Engineer: How does a small protein grip a surface where hydrophobic side chains lie among arginines and other polar groups? That is the problem on the DUF7344 domain-containing protein from Natranaeroarchaeum.

The target sequence is: MGTHGRPASTERRSLTSGSGKRTSEIIRLLAPRRRQRLVAILEKRPATIDRHVVARTLVTEESDTNVPGSAAVQRVEIDLHHNHLPALDEAGVVQYDPERGTVQLRDTSQVKRVLAMVDRQRGYSSGL

The starting minibinder, 64 residues long, is: PPPHELLGLPEGPDPDNPKAFAAFLEAMFYYMLIREGGLSEEEEREARRQLEEAKRRFRRYQAQ

Co-folded model of the target and the binder:
Amino acid sequence: MGTHGRPASTERRSLTSGSGKRTSEIIRLLAPRRRQRLVAILEKRPATIDRHVVARTLVTEESDTNVPGSAAVQRVEIDLHHNHLPALDEAGVVQYDPERGTVQLRDTSQVKRVLAMVDRQRGYSSGL
Amino acid sequence: PPPHELLGLPEGPDPDNPKAFAAFLEAMFYYMLIREGGLSEEEEREARRQLEEAKRRFRRYQAQ
């Protein structure tokens, strides 16, 4: 009936509380181009994906080649493992299993909102 | 209209300038919150403050 009886009534809804600040934190975490590309790859594949596959895809996109070299892929995979995936996991953007080498985009309202904003800005710039 | 025009800014962010890109998206976030409505008077005042702060950071970072 009213908002008082909704399941969401137990959640805080404030601009200055956790929701707004968490969205700003996610925006800042996604500022680097490699992180934006990484998340775009995960968005297209909502199931769990192998870190190695993400690394290969990134090398292909960043070097504009169909045959990424194994050394280049290894360097990107190391960068993902030590830098990007732990940071994104800590912020709740991805679920990263370093032992299995797998990653999945988290399906939360904050992540969805930020990704929509990033996609819109990128799409507008390329839409000529 | 282009997003930068909605914000009253002369240009959009350089995608290779991460701080400017982030500040721009933060400004868009607060702009959209205000436009969507449903904020209390206090929440709207804070959102407008945050919007202007994000625009100031954008101008600073983009000019670097």

Analyst: Nothing here is measured in a lab; structures and outcomes alike are computed predictions.

Engineer: Give a verdict on Y31S, in the binder's second helix: tighter, looser or the same?

Analyst: Tighter, by prediction, so it becomes the baseline. Neither side chain steadily touches the target, which suggests an indirect effect. Elsewhere, binder M28 settles against target M117, while binder F21 leaves target Q121.

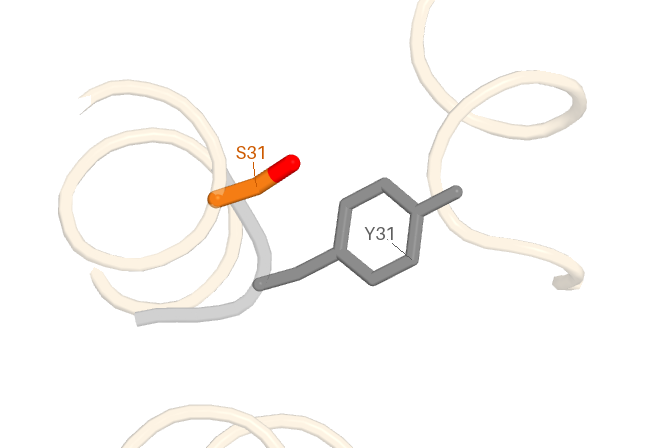
Binder Y31S is shown with the old side chain gray and the new one orange, and no target residue, otherwise blue, near enough to draw. Dashes in these pictures mark polar contacts in a single prediction; some don't hold up in repeat predictions, and the text doesn't count them.

Engineer: Good or bad for binding: P3N/L39F?

Analyst: Bad, the prediction says. In the first helix, binder P3 rests on target R120 and Y124, whereas asparagine hydrogen-bonds to target Q121. The loop phenylalanine reaches target T16, but among other shifts, binder M28 loses target M117. Neither substitution can be blamed alone, and both are dropped.

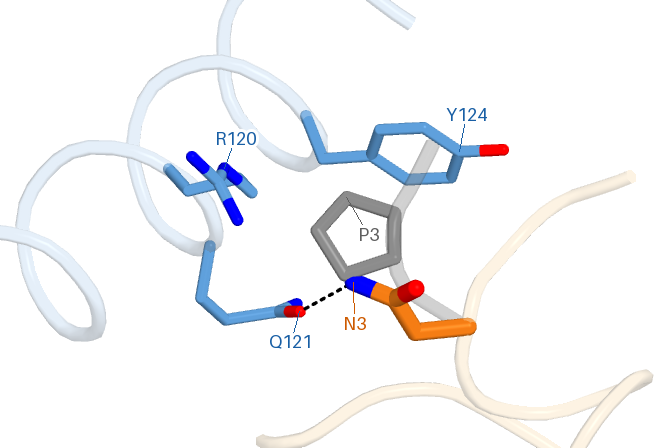
Binder P3N is shown with target R120, Q121 and Y124.

Engineer: Does A47F, in the third helix, make a better or a worse binder?

Analyst: Neither; predicted binding stays comparable, so alanine remains. The ring leans on target L15, which alanine only grazes, but binder Y30 loses that same leucine. One contact may simply replace another.

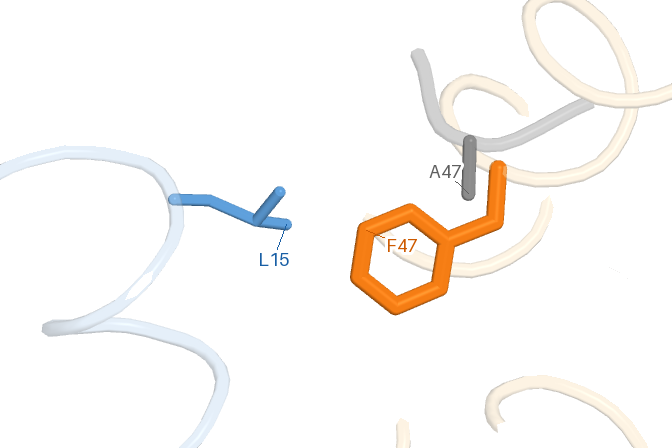
Binder A47F is shown with target L15.

Engineer: Rate L25F, in the second helix: helps, hurts or neutral?

Analyst: It helps predicted binding and joins the baseline. Phenylalanine keeps leucine's contacts with target I27, M117 and V118 and adds Q121, probably covering this largely hydrophobic patch more fully. Binder F21 also gains target L30 and A31, and binder P15 makes a backbone hydrogen bond to target Q36.

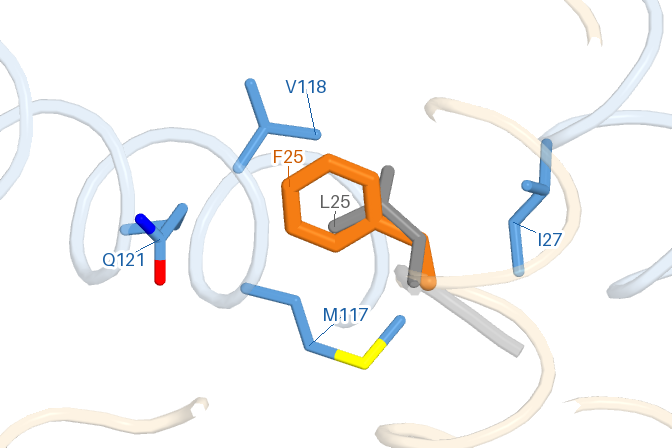
Binder L25F is shown with target I27, M117, V118 and Q121.

Engineer: In what direction, if any, does L6F move binding?

Analyst: Predicted binding stays put, and so does the baseline. Either side chain at this first-helix position only brushes target R120, so the ring apparently finds little to hold. Binder E26 also loses its packing against target S24.

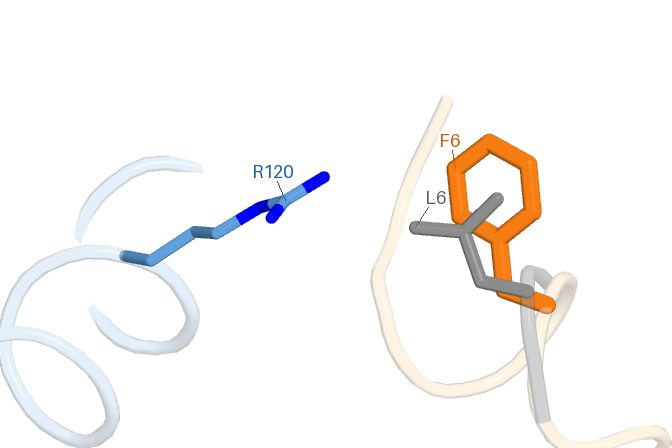
Binder L6F is shown with target R120.

Engineer: F21Y/E43R: keep or toss?

Analyst: Toss; predicted binding worsens greatly. In the second helix, binder F21 lies against target L30, A31 and Q36, and tyrosine loses L30. In the third, binder E43 rests on target R12, whereas arginine only skims target S14 and L15. A hydroxyl may suit the hydrophobic spot poorly, and positive charge may be unwelcome near target arginines, but this mutant cannot separate those explanations.

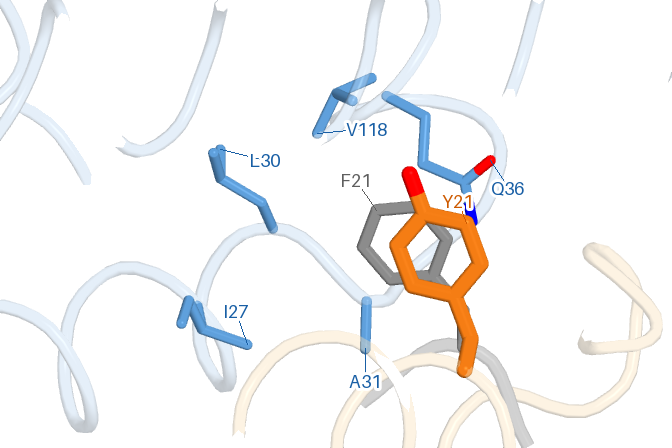
Binder F21Y is shown with target I27, L30, A31, Q36 and V118.

Engineer: Is binding tighter, looser or the same with G12Q?

Analyst: Looser, as modelled, so glycine stays. Glutamine hydrogen-bonds to target Q121, which glycine hardly reaches, so the contacts don't explain the loss. Perhaps this loop needs backbone angles that glycine adopts more easily.

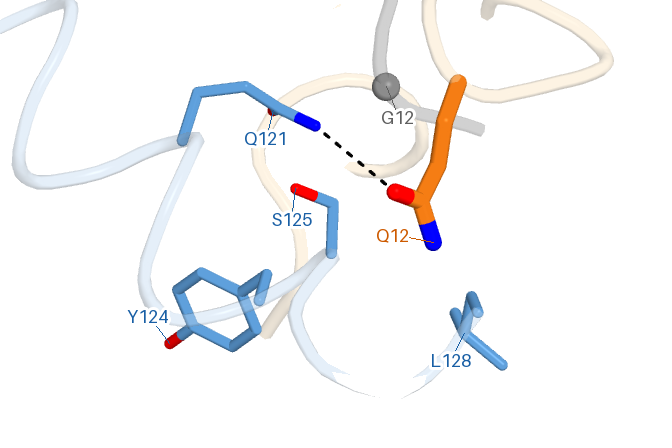
Binder G12Q is shown with target Q121, Y124, S125 and L128.

Engineer: Is F24Y, in the second helix, good or bad?

Analyst: Neither, by prediction, and it is not adopted. Tyrosine keeps the ring against target Q121 and adds a hydrogen bond to it, while binder M28 loses target R120. The new bond may only repay the cost of taking polar groups out of water.

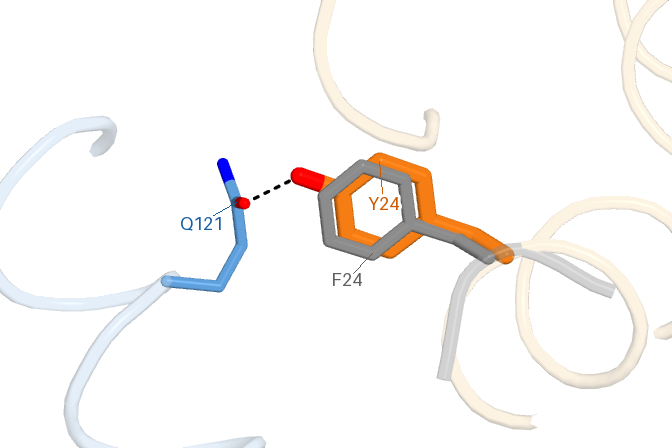
Binder F24Y is shown with target Q121.

Engineer: Is the binder better or worse with F21V?

Analyst: Far worse, in the prediction. The mutant has no reliable placement on the target, so its contacts are unknown. Valine is short and a poor helix former, and it probably cannot span target L30, A31 and Q36 as the ring does.

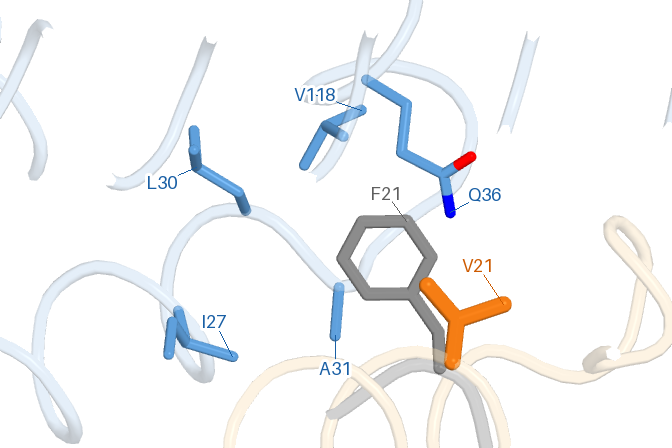
Binder F21V is overlaid on the baseline pose with target I27, L30, A31, Q36 and V118.

Engineer: Does F21L help, hurt or make no difference?

Analyst: It hurts predicted binding badly, again leaving the pose uncertain. Leucine is hydrophobic and comfortable in helices, so those properties seem insufficient. The surface around target L30, A31 and Q36 may need the size and flat shape of binder F21, which stays.

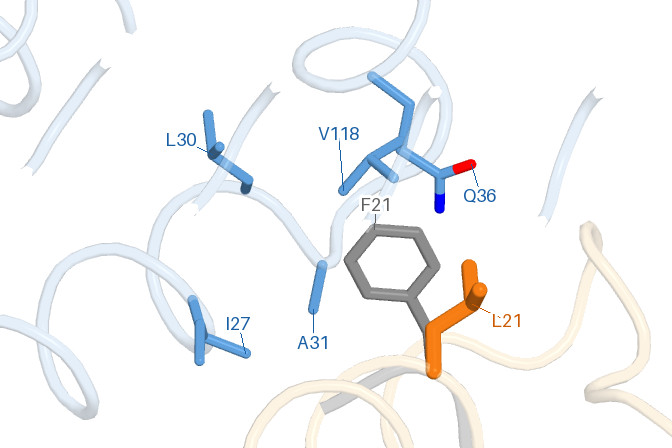
Binder F21L is overlaid on the baseline pose with target I27, L30, A31, Q36 and V118.

Engineer: Which way, if any, does P3A/G38D move binding?

Analyst: Downward, as computed, so the baseline stands. Binder P3's packing against target R120 and Y124 gives way to glancing contact with R120 and Q121. Binder loop position 38 has no lasting contact either way. Lost proline packing or lost glycine flexibility could be responsible.

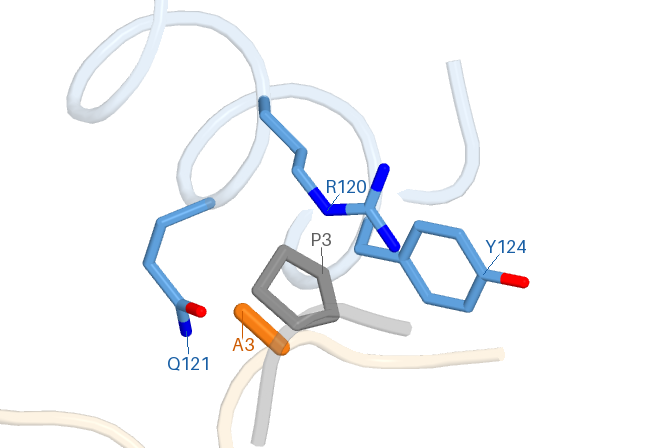
Binder P3A is shown with target R120, Q121 and Y124.

Engineer: Keep or toss P18M/E43Q?

Analyst: Toss; expected binding falls sharply, with no trustworthy pose to inspect. In the baseline, binder P18, early in the second helix, meets target A31, and binder E43 meets target R12. Proline's rigidity or glutamate's charge may matter, but neither is tested alone.

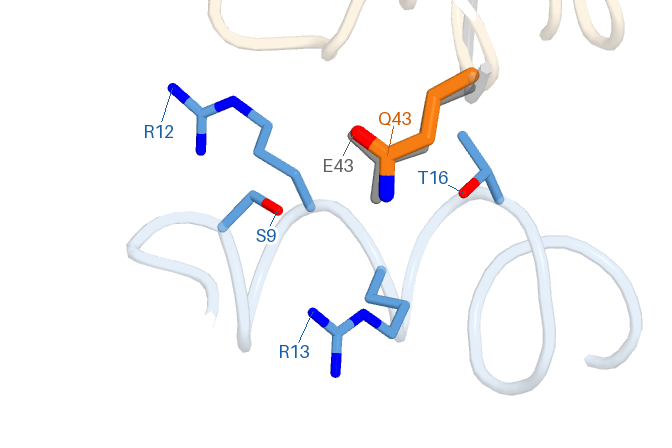
Binder E43Q is overlaid on the baseline pose with target S9, R12, R13 and T16.

Engineer: What is the verdict on P15N, in the loop before the second helix?

Analyst: The same predicted binding, so proline stays. Its packing against target R33 and backbone hydrogen bond to target Q36 give way to faint contacts, and binder D16 loses its salt bridge to target R33. Gains elsewhere may compensate: binder H4 engages target Q121, and binder F21 reaches target I27.

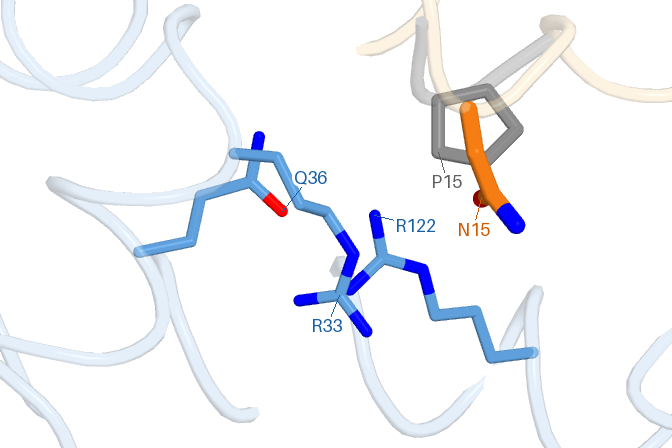
Binder P15N is shown with target R33, Q36 and R122.

Engineer: Good or bad for binding: G38A/R57L?

Analyst: Very bad, by prediction, and both are dropped. Neither binder G38, in a loop, nor binder R57, in the third helix, holds the target steadily, and the mutant cannot be placed with confidence. Contacts offer no explanation, though the binder's own fold might be disturbed.

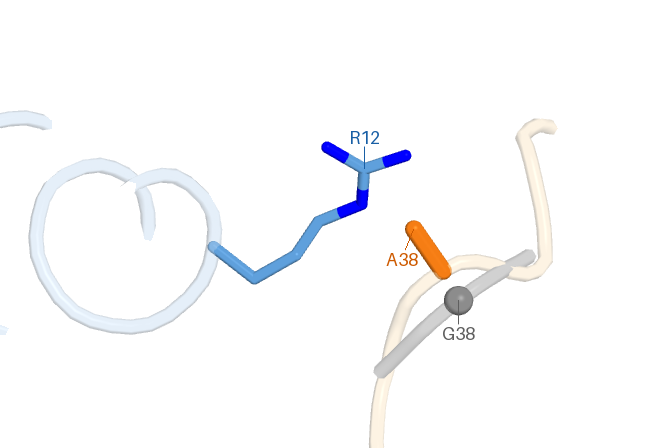
Binder G38A is overlaid on the baseline pose with target R12.

Engineer: Does F25T give a better or a worse binder?

Analyst: A much worse one, as predicted, with no dependable pose. Small, polar threonine probably cannot replace the ring across target I27, M117, V118 and Q121. The baseline keeps phenylalanine.

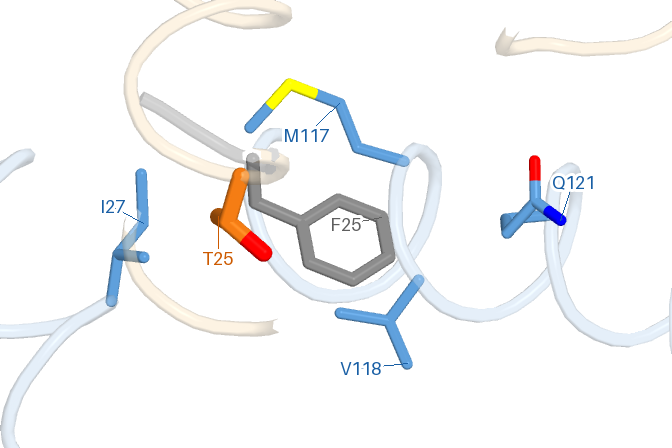
Binder F25T is overlaid on the baseline pose with target I27, M117, V118 and Q121.

Engineer: Rate E26L/F29H, both in the second helix: helps, hurts or neutral?

Analyst: It helps predicted binding, and both enter the baseline. Leucine gives up glutamate's salt bridge to target R28 but lies against that arginine, still touching target S24 and I27. Histidine keeps phenylalanine's contacts with target G20 and T23, trades R113 and M117 for I27, and hydrogen-bonds to target S24 and the G20 backbone. Among other shifts, binder H4 engages target Q121, and binder P15 loses its bond to target Q36.

A polar ring plausibly suits this polar edge, while leucine can use the hydrocarbon stem of arginine. Neither substitution can take the credit alone.

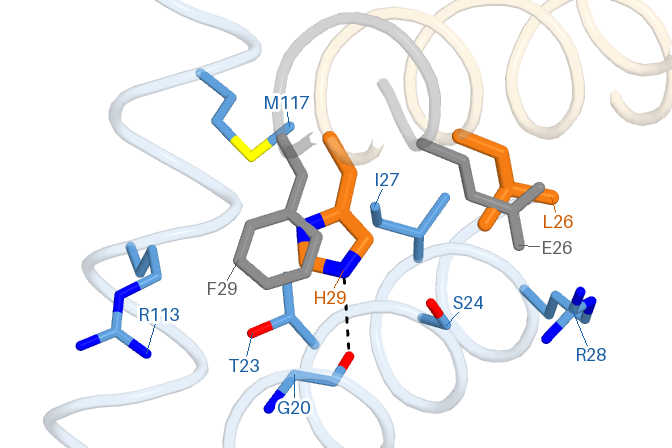
Binder E26L/F29H is shown with target G20, T23, S24, I27, R28, R113 and M117.

Engineer: In what direction, if any, does L33F move binding?

Analyst: None, as modelled, so leucine stays. From the second helix it just grazes target L15 and T16, whereas phenylalanine lies along target R13, S14 and L15. Binder E36 also gains a salt bridge to target R13. This stretch of the target may be too flexible to reward extra contact.

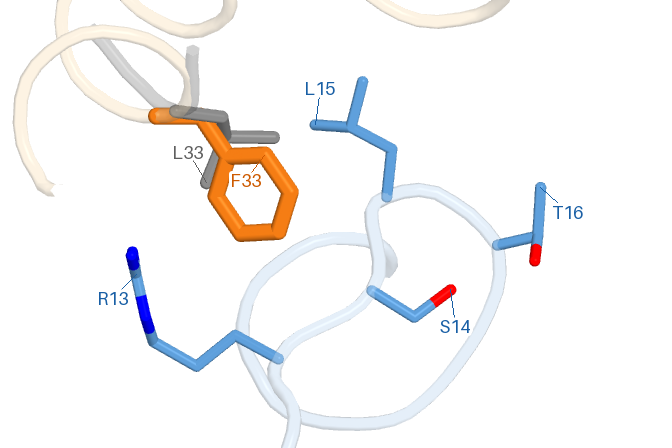
Binder L33F is shown with target R13, S14, L15 and T16.

Engineer: P3K/F25V: keep or toss, binding-wise?

Analyst: Toss; predicted binding is far weaker. Lysine puts positive charge near target R120, where proline packs in the baseline. Valine retains target I27 and M117 but loses V118 and Q121. Binder F21 also leaves target L30, and binder R57 approaches the like-charged target R28. Repulsion and poorer packing may both contribute.

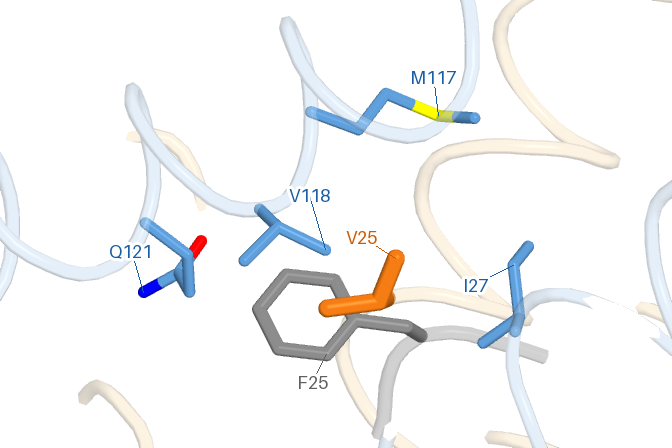
Binder F25V is shown with target I27, M117, V118 and Q121.

Engineer: Which design is best overall?

Analyst: L25F/E26L/F29H/Y31S, predicted to bind far better than the start, with a confidently modelled interface.

Its sequence is: PPPHELLGLPEGPDPDNPKAFAAFFLAMHYSMLIREGGLSEEEEREARRQLEEAKRRFRRYQAQ

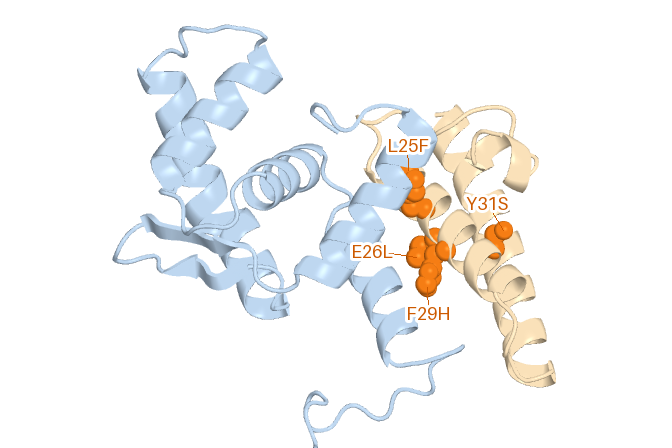
The whole complex is shown with the target pale blue, the binder pale orange and the side chains of L25F/E26L/F29H/Y31S as orange spheres.

Engineer: What does this target want from a binder?

Analyst: The predictions favor a second helix anchored by phenylalanines: binder F21 against target L30, A31, Q36 and V118, and binder F25 against target I27, M117, V118 and Q121. Alongside them, they favor the pairing of hydrophobic binder L26 with hydrogen-bonding binder H29 around target S24 and I27, and serine over tyrosine at binder position 31. Binder P3, H4, F24 and M28 add support around target R120 and Q121, while binder D16 pairs with target R33.

They disfavor smaller side chains at either anchor and glutamine in place of binder G12. Paired substitutions also suggest, less certainly, keeping binder P3, P18 and G38 and avoiding tyrosine at binder position 21 or positive charge near target arginines. Extra rings or hydrogen bonds at the margins do not by themselves ensure tighter predicted binding.